Side chain changes in a minibinder against a Nonomuraea anti-sigma factor antagonist

The target was an anti-sigma factor antagonist from Nonomuraea, possibly one domain of the full protein. Its site was a mostly helical surface, with hydrophobic side chains lying among polar and charged ones.

Target sequence: MELKVSTRSHAGQALVAIAGEIDLYTAPRLQSEFTRLLQDGPSRVVIDMSQVDFCDSTGMNVLLSALKRVRERGGQLEVAAPRPAVRKILQVTGLDSVFTVHEEVPEELLISEGS

Starting binder, 94 residues: SEEEERERRERAFAREMRRLLRRLRREAEKIGDGELRRLLLFLADIYEFAAENGDFFAPYNIEQLEKDAELVRDYGRVRRVVEELLRATERFAQ

Predicted starting complex, target first:
């Protein structure tokens, strides 16, 4: 299954948009993208999951690993717009108390810097 | 020293978690409801990750697990293991 990851960064904040399925097969690519992103040390990372159809425990553990690394630097990692299947997983596992979960991508991350 | 005591606590926590997770996986495999079984195995994977990395994210939503399990006769055995996991994580977080 193809996984697409795109990242935008500005002023210490990063928006990571993920599309497709996050599972054992695709998780290494996602891990690599986070490793690269976190070398720059953003203080806030928001993961747009609006296009994620499926995320198993391997995929969730990649997100938890990224959260740990961001927190080690005093930052925040947040999840935005999870689809119902992923939202259910976050709720039943209690991970919606570990991640900050937004119903939609925060508008400040969608607005291009120009002001 | 405080560092030696912390390391000892982390090793004891990891050992306790491994024992509890083996038990959770065994009880989950006995559950007939496939959806609940898959969720519990997912939970076990999350706990295992936390124990291996020495940094734990306590699962907070036992009430949601109870809602999902209300129609499953075997919940009592699983509930006891989940409660032990929660107590272990609370002790570690202190």

The structures and binding effects described here may be plausible, but all were computed and none was measured.

In the starting model, the binder's second helix made most of the contacts. Its L39, F42, L43, I46 and F49 covered a patch running from target I89, V92 and T93 across to M60, L64 and S65. Each variant was made from the best binder so far, the current lead, and compared with it.

The first variant changed L to F at position 39, I to L at position 46 and A to M at position 58. After these changes, the predicted affinity was far lower. Binder L39 had rested on target V92, I46 had sat against target M60 and L64, and A58 had only grazed target V98. The variant could not be placed reliably on the target, and no single change could be blamed.

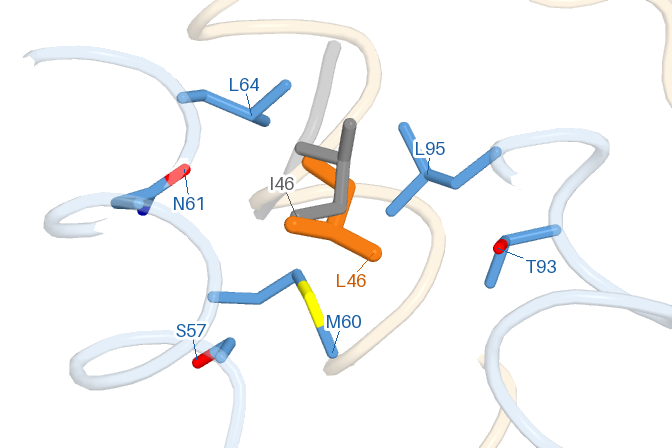
I to L at binder position 46, with the old side chain gray, the new one orange and target residues, including M60 and L64, blue. Here and below, any dashes link polar atoms that lie close in one sampled model; only those that persist from model to model count as bonds in the text.

With F to W at position 42 on the binder, predicted affinity decreased sharply relative to the start. The phenyl ring had lain against target D56, S57, I89 and T93, whereas the tryptophan version had no dependable binding pose. The larger indole probably did not fit that space.

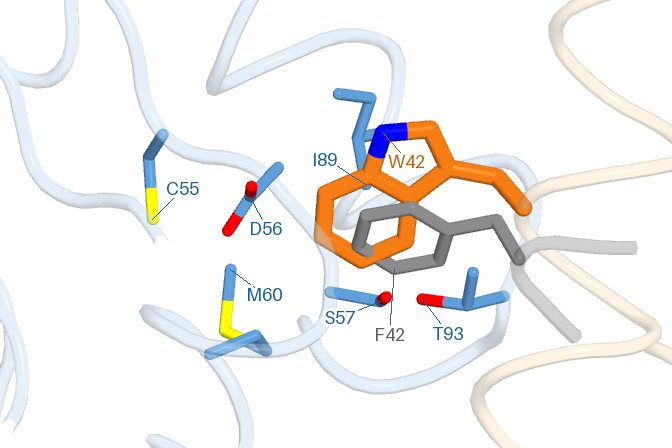
F to W at binder position 42, near target D56, S57, I89 and T93.

N to Q at position 53 appeared beneficial to predicted binding. The binder backbone here kept its hydrogen bond to target K68, and the glutamine also leaned against that lysine. One extra methylene apparently supplied the reach while keeping a polar tip. This variant became the current lead.

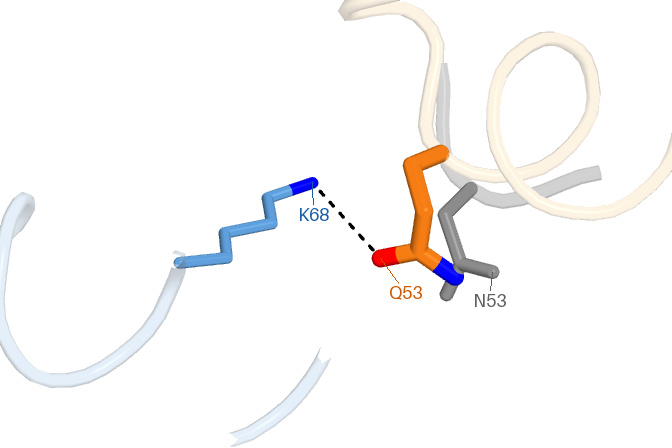
N to Q at binder position 53, beside target K68.

After E to R at position 35, L to F at position 43 and L to M at position 71, the expected affinity was lower. Binder L43 had sat against target T93, but F43 only brushed it and the neighboring V92. Binder position 35 lost its faint contact with target K88, and position 71 made no lasting contact either way. A poorly seated ring or repulsion between arginine and lysine could have contributed.

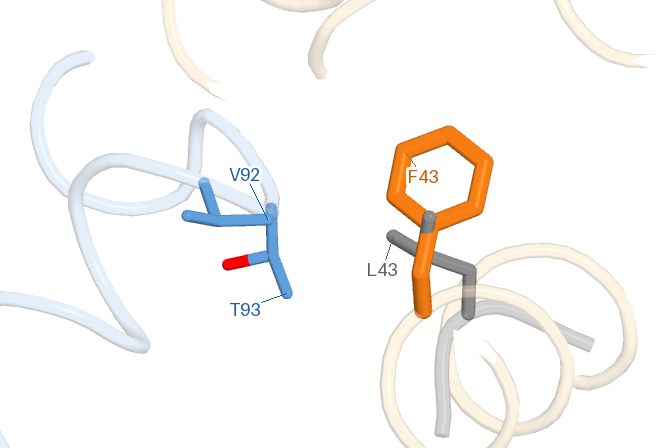
L to F at binder position 43, with target V92 and T93.

The next variant carried I to W at position 46, A to Q at position 58 and Q to N at position 64; computed affinity fell far below the current lead. Binder W46 reached beyond target M60 and L64 to S57, N61, T93 and L95, but binder D45 lost its hold on target S57, and F49 left target S65. The hydrogen bond from binder position 64 moved from the backbone of target V92 to that of T93, while position 58 stayed out of contact. The bulky tryptophan may have gained its contacts by displacing its neighbors, though it was not tested alone.

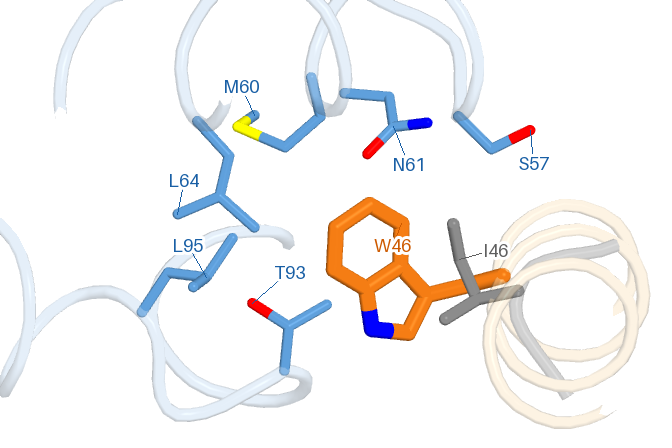
I to W at binder position 46, with the old binder laid onto the new pose near target M60, L64, T93 and L95.

Together, R to K at position 18, L to A at position 21 and G to P at position 76 appeared strongly beneficial to modelled binding. These positions, in the binder's first and fourth helices, had no steady contact with the target before or after. Elsewhere, binder F56 settled against target L67 and K68, and the backbone of binder D45 gained a hydrogen bond to target N61, while the backbone of Q53 lost its bond to target K68. Altered packing or stiffness within the binder may have repositioned its binding face, but the credit could not be divided. This became the current lead, with Q53 retained.

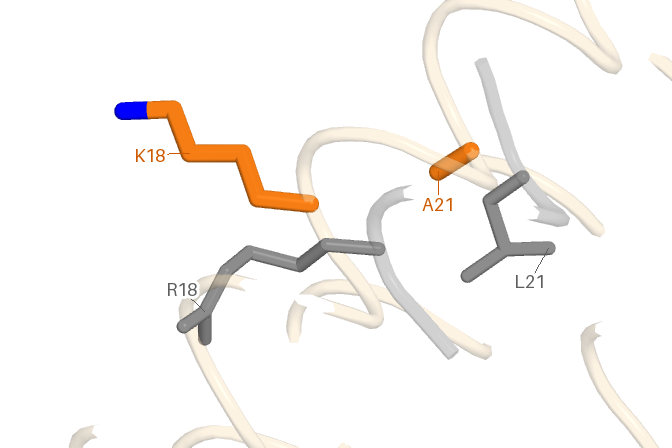
R to K at binder position 18 and L to A at position 21, with no target residue close enough to draw.

After F to M at position 49, the predicted affinity was much lower. The ring had spanned target N61, L64 and S65, while methionine reached only N61. Being hydrophobic was apparently not enough, and a broad, flat side chain seemed to suit this stretch of target helix.

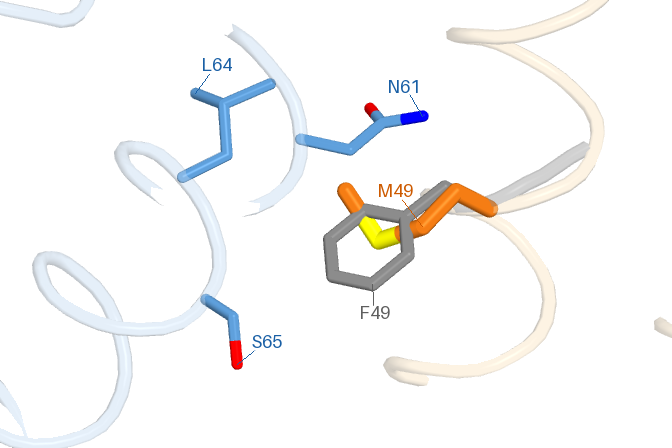
F to M at binder position 49, with target N61, L64 and S65.

With L to Q at position 43, computed affinity roughly matched the current lead. Both side chains rested on target T93, suggesting that this contact could accept a polar residue of similar size. The current lead kept its leucine.

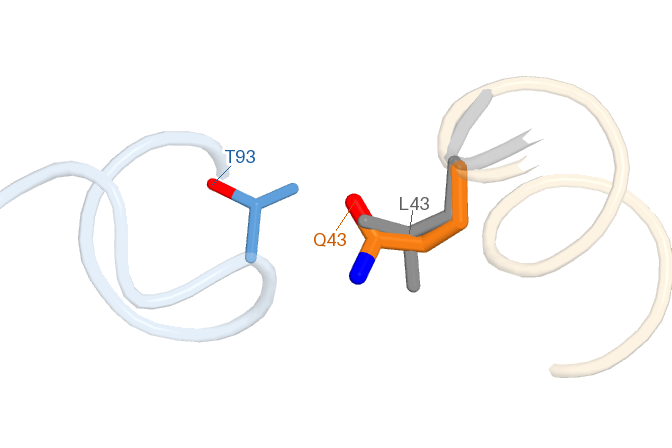
L to Q at binder position 43, next to target T93.

Combining F to V at position 42, Q to S at position 53 and Y to A at position 60 appeared severely detrimental to predicted binding. Binder V42 kept only target S57, giving up D56, M60, I89 and T93, and S53 no longer reached target K68. Binder Y60 had hydrogen bonded to the backbone of target T93 and covered G94, L95 and V98, whereas alanine merely skimmed target S97. Other contacts shifted too, and new ones from binder L39 and Q64 evidently did not make up for shortening three interface side chains.

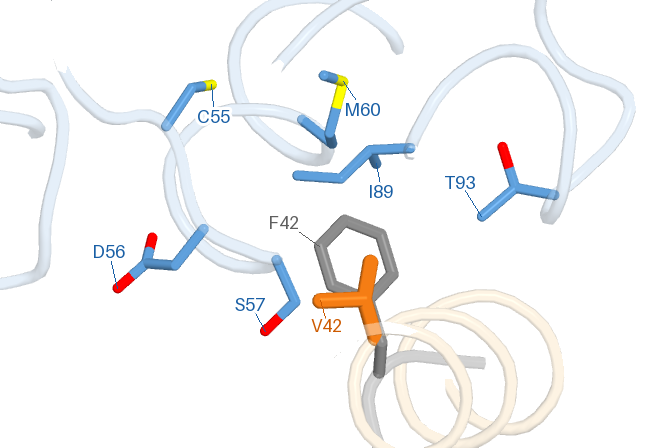
F to V at binder position 42, among target D56, S57, M60, I89 and T93.

After Q to M at position 53, the modelled affinity was lower. In the current lead, the glutamine side chain both lay against target K68 and hydrogen bonded to it. Methionine kept the packing without the bond, and binder F49 slipped off target L64. The amide therefore seemed to matter as well as the length.

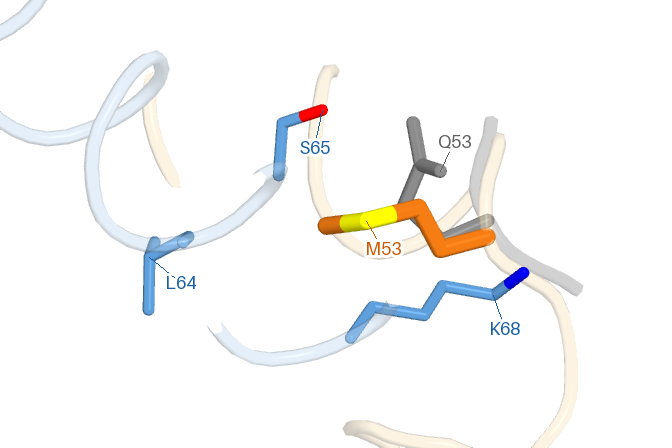
Q to M at binder position 53, with target L64, S65 and K68.

Another variant carried F to T at position 42, I to H at position 46 and Q to T at position 64; expected affinity dropped steeply against the current lead. Binder F42 and I46 had covered target M60, L64 and I89 between them, and Q64 had touched target T93. No trustworthy pose emerged, plausibly because polar side chains were poor partners for that hydrophobic patch.

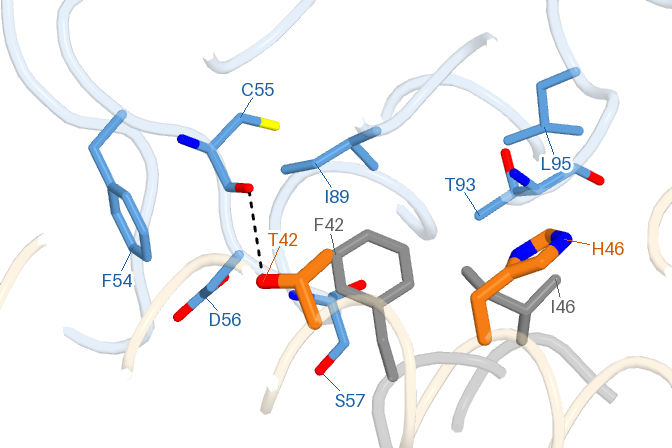
F to T at binder position 42 and I to H at position 46, near target D56, S57, I89 and T93.

L to H at position 39, I to Q at position 46 and Q to L at position 64 together appeared very harmful to computed binding. The original residues had met target V92, the M60 and L64 pair, and T93, respectively. The new pose was too uncertain to read, so the loss of hydrophobic surface on the binder's second helix was only a possible cause.

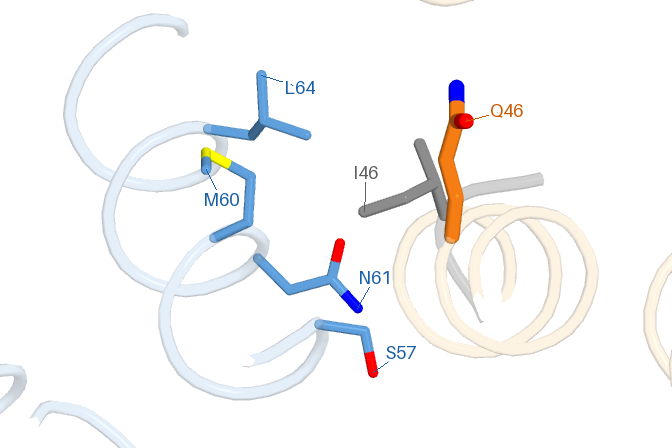
I to Q at binder position 46, with the variant laid onto the earlier design's pose beside target S57, M60, N61 and L64.

After I to N at position 46, Q to D at position 53 and F to V at position 57, the predicted affinity was far lower. Binder I46 and F57 had shared target L64 and extended to M60 and L67, respectively, but the variant found no convincing placement. Aspartate could in principle have paired with target K68, yet any such attraction did not rescue the combination.

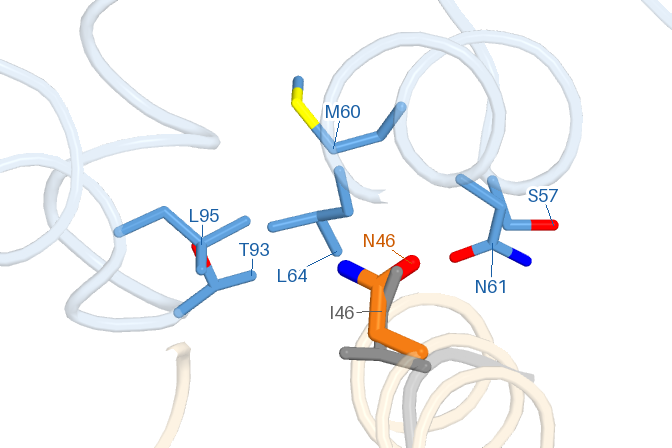
I to N at binder position 46, with target residues including M60, N61 and L64.

With L to Y at position 39, D to N at position 45 and Q to V at position 64, modelled affinity decreased greatly relative to the current lead. Binder D45 had hydrogen bonded to target S57 and, through its backbone, to N61, while L39 and Q64 had touched target V92 and T93. Without a reliable new pose, the contacts could not show which change did the damage.

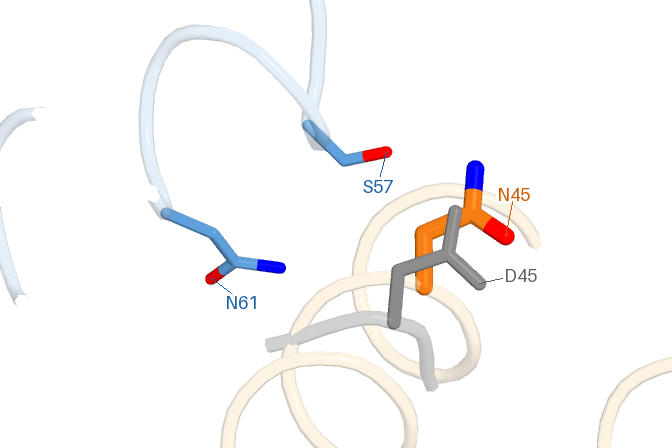
D to N at binder position 45, with the variant laid onto the earlier design's pose near target S57 and N61.

On its own, Q to T at position 64 appeared detrimental to predicted binding. Glutamine had rested against target T93, which threonine hardly reached, and binder Q53 also lost its hydrogen bond to target K68. The branched side chain was probably too short to bridge the gap from the binder's third helix.

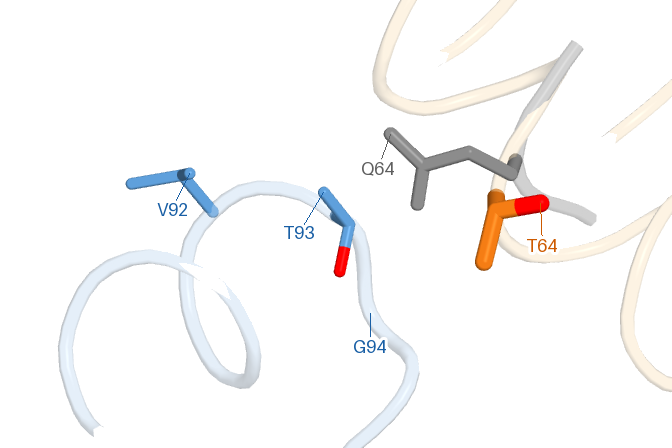
Q to T at binder position 64, with target V92, T93 and G94.

After E to D at position 35, the expected affinity was about the same. Glutamate had formed a salt bridge with target K88, and the shorter aspartate made no lasting contact. That bridge seemed to contribute little, and the change was not carried forward.

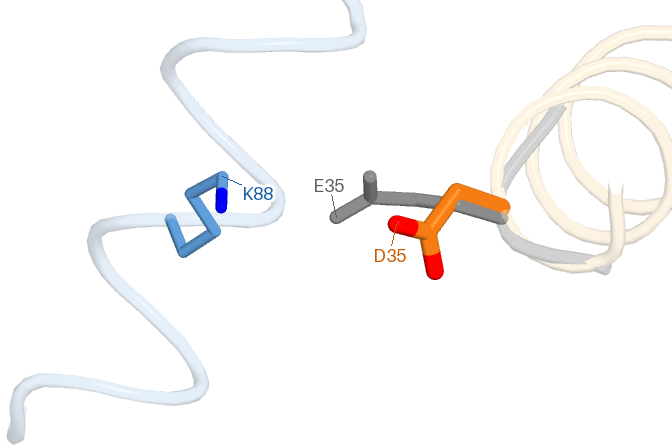
E to D at binder position 35, with target K88.

With F to N at position 49, computed affinity fell far below the current lead. Asparagine hydrogen bonded to target N61 but left L64 and S65 uncovered. Binder F56 also came away from target L67 and K68, and Q53 lost its hydrogen bond, although binder D55 now touched target K68. As with methionine, the ring's broad coverage seemed hard to replace.

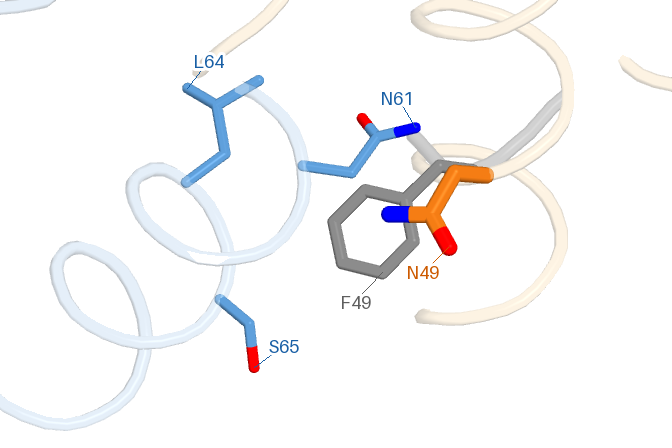
F to N at binder position 49, with target N61, L64 and S65.

The best design overall combined N to Q at position 53 with R to K at position 18, L to A at position 21 and G to P at position 76. It was predicted to bind far better than the start, with a confidently modelled interface.

Final binder: SEEEERERRERAFAREMKRLARRLRREAEKIGDGELRRLLLFLADIYEFAAEQGDFFAPYNIEQLEKDAELVRDYPRVRRVVEELLRATERFAQ

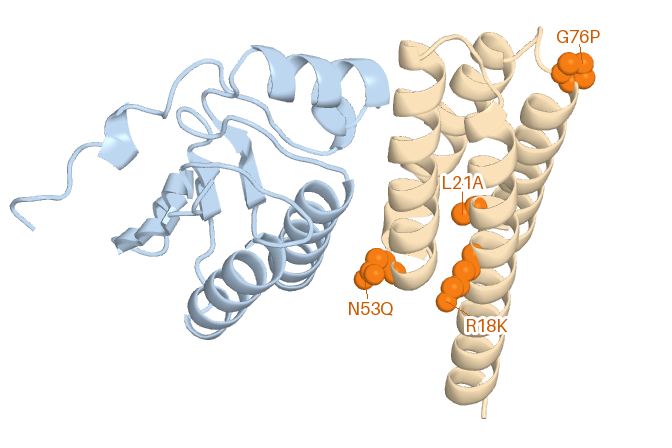
The final complex, with the target pale blue, the binder pale orange and side chains that differ from the start as orange spheres.

Against this target, the predictions favored a hydrophobic stripe with phenylalanine at binder position 42, over target M60, I89 and T93, and at position 49, over target N61, L64 and S65. Binder I46 lay between them, and every variant replacing it fared far worse, though always alongside other changes. Glutamine was favored at binder position 53, for target K68, and over threonine at position 64, for target T93. Binder D45, F56, F57 and Y60 added polar and aromatic contacts but were never tested singly. Binder positions 35 and 43 each tolerated a substitution, and changes away from the interface were worth exploring. The predictions argued against enlarging the ring at position 42, removing it at position 49, or making the center of the stripe polar, even in exchange for a new hydrogen bond.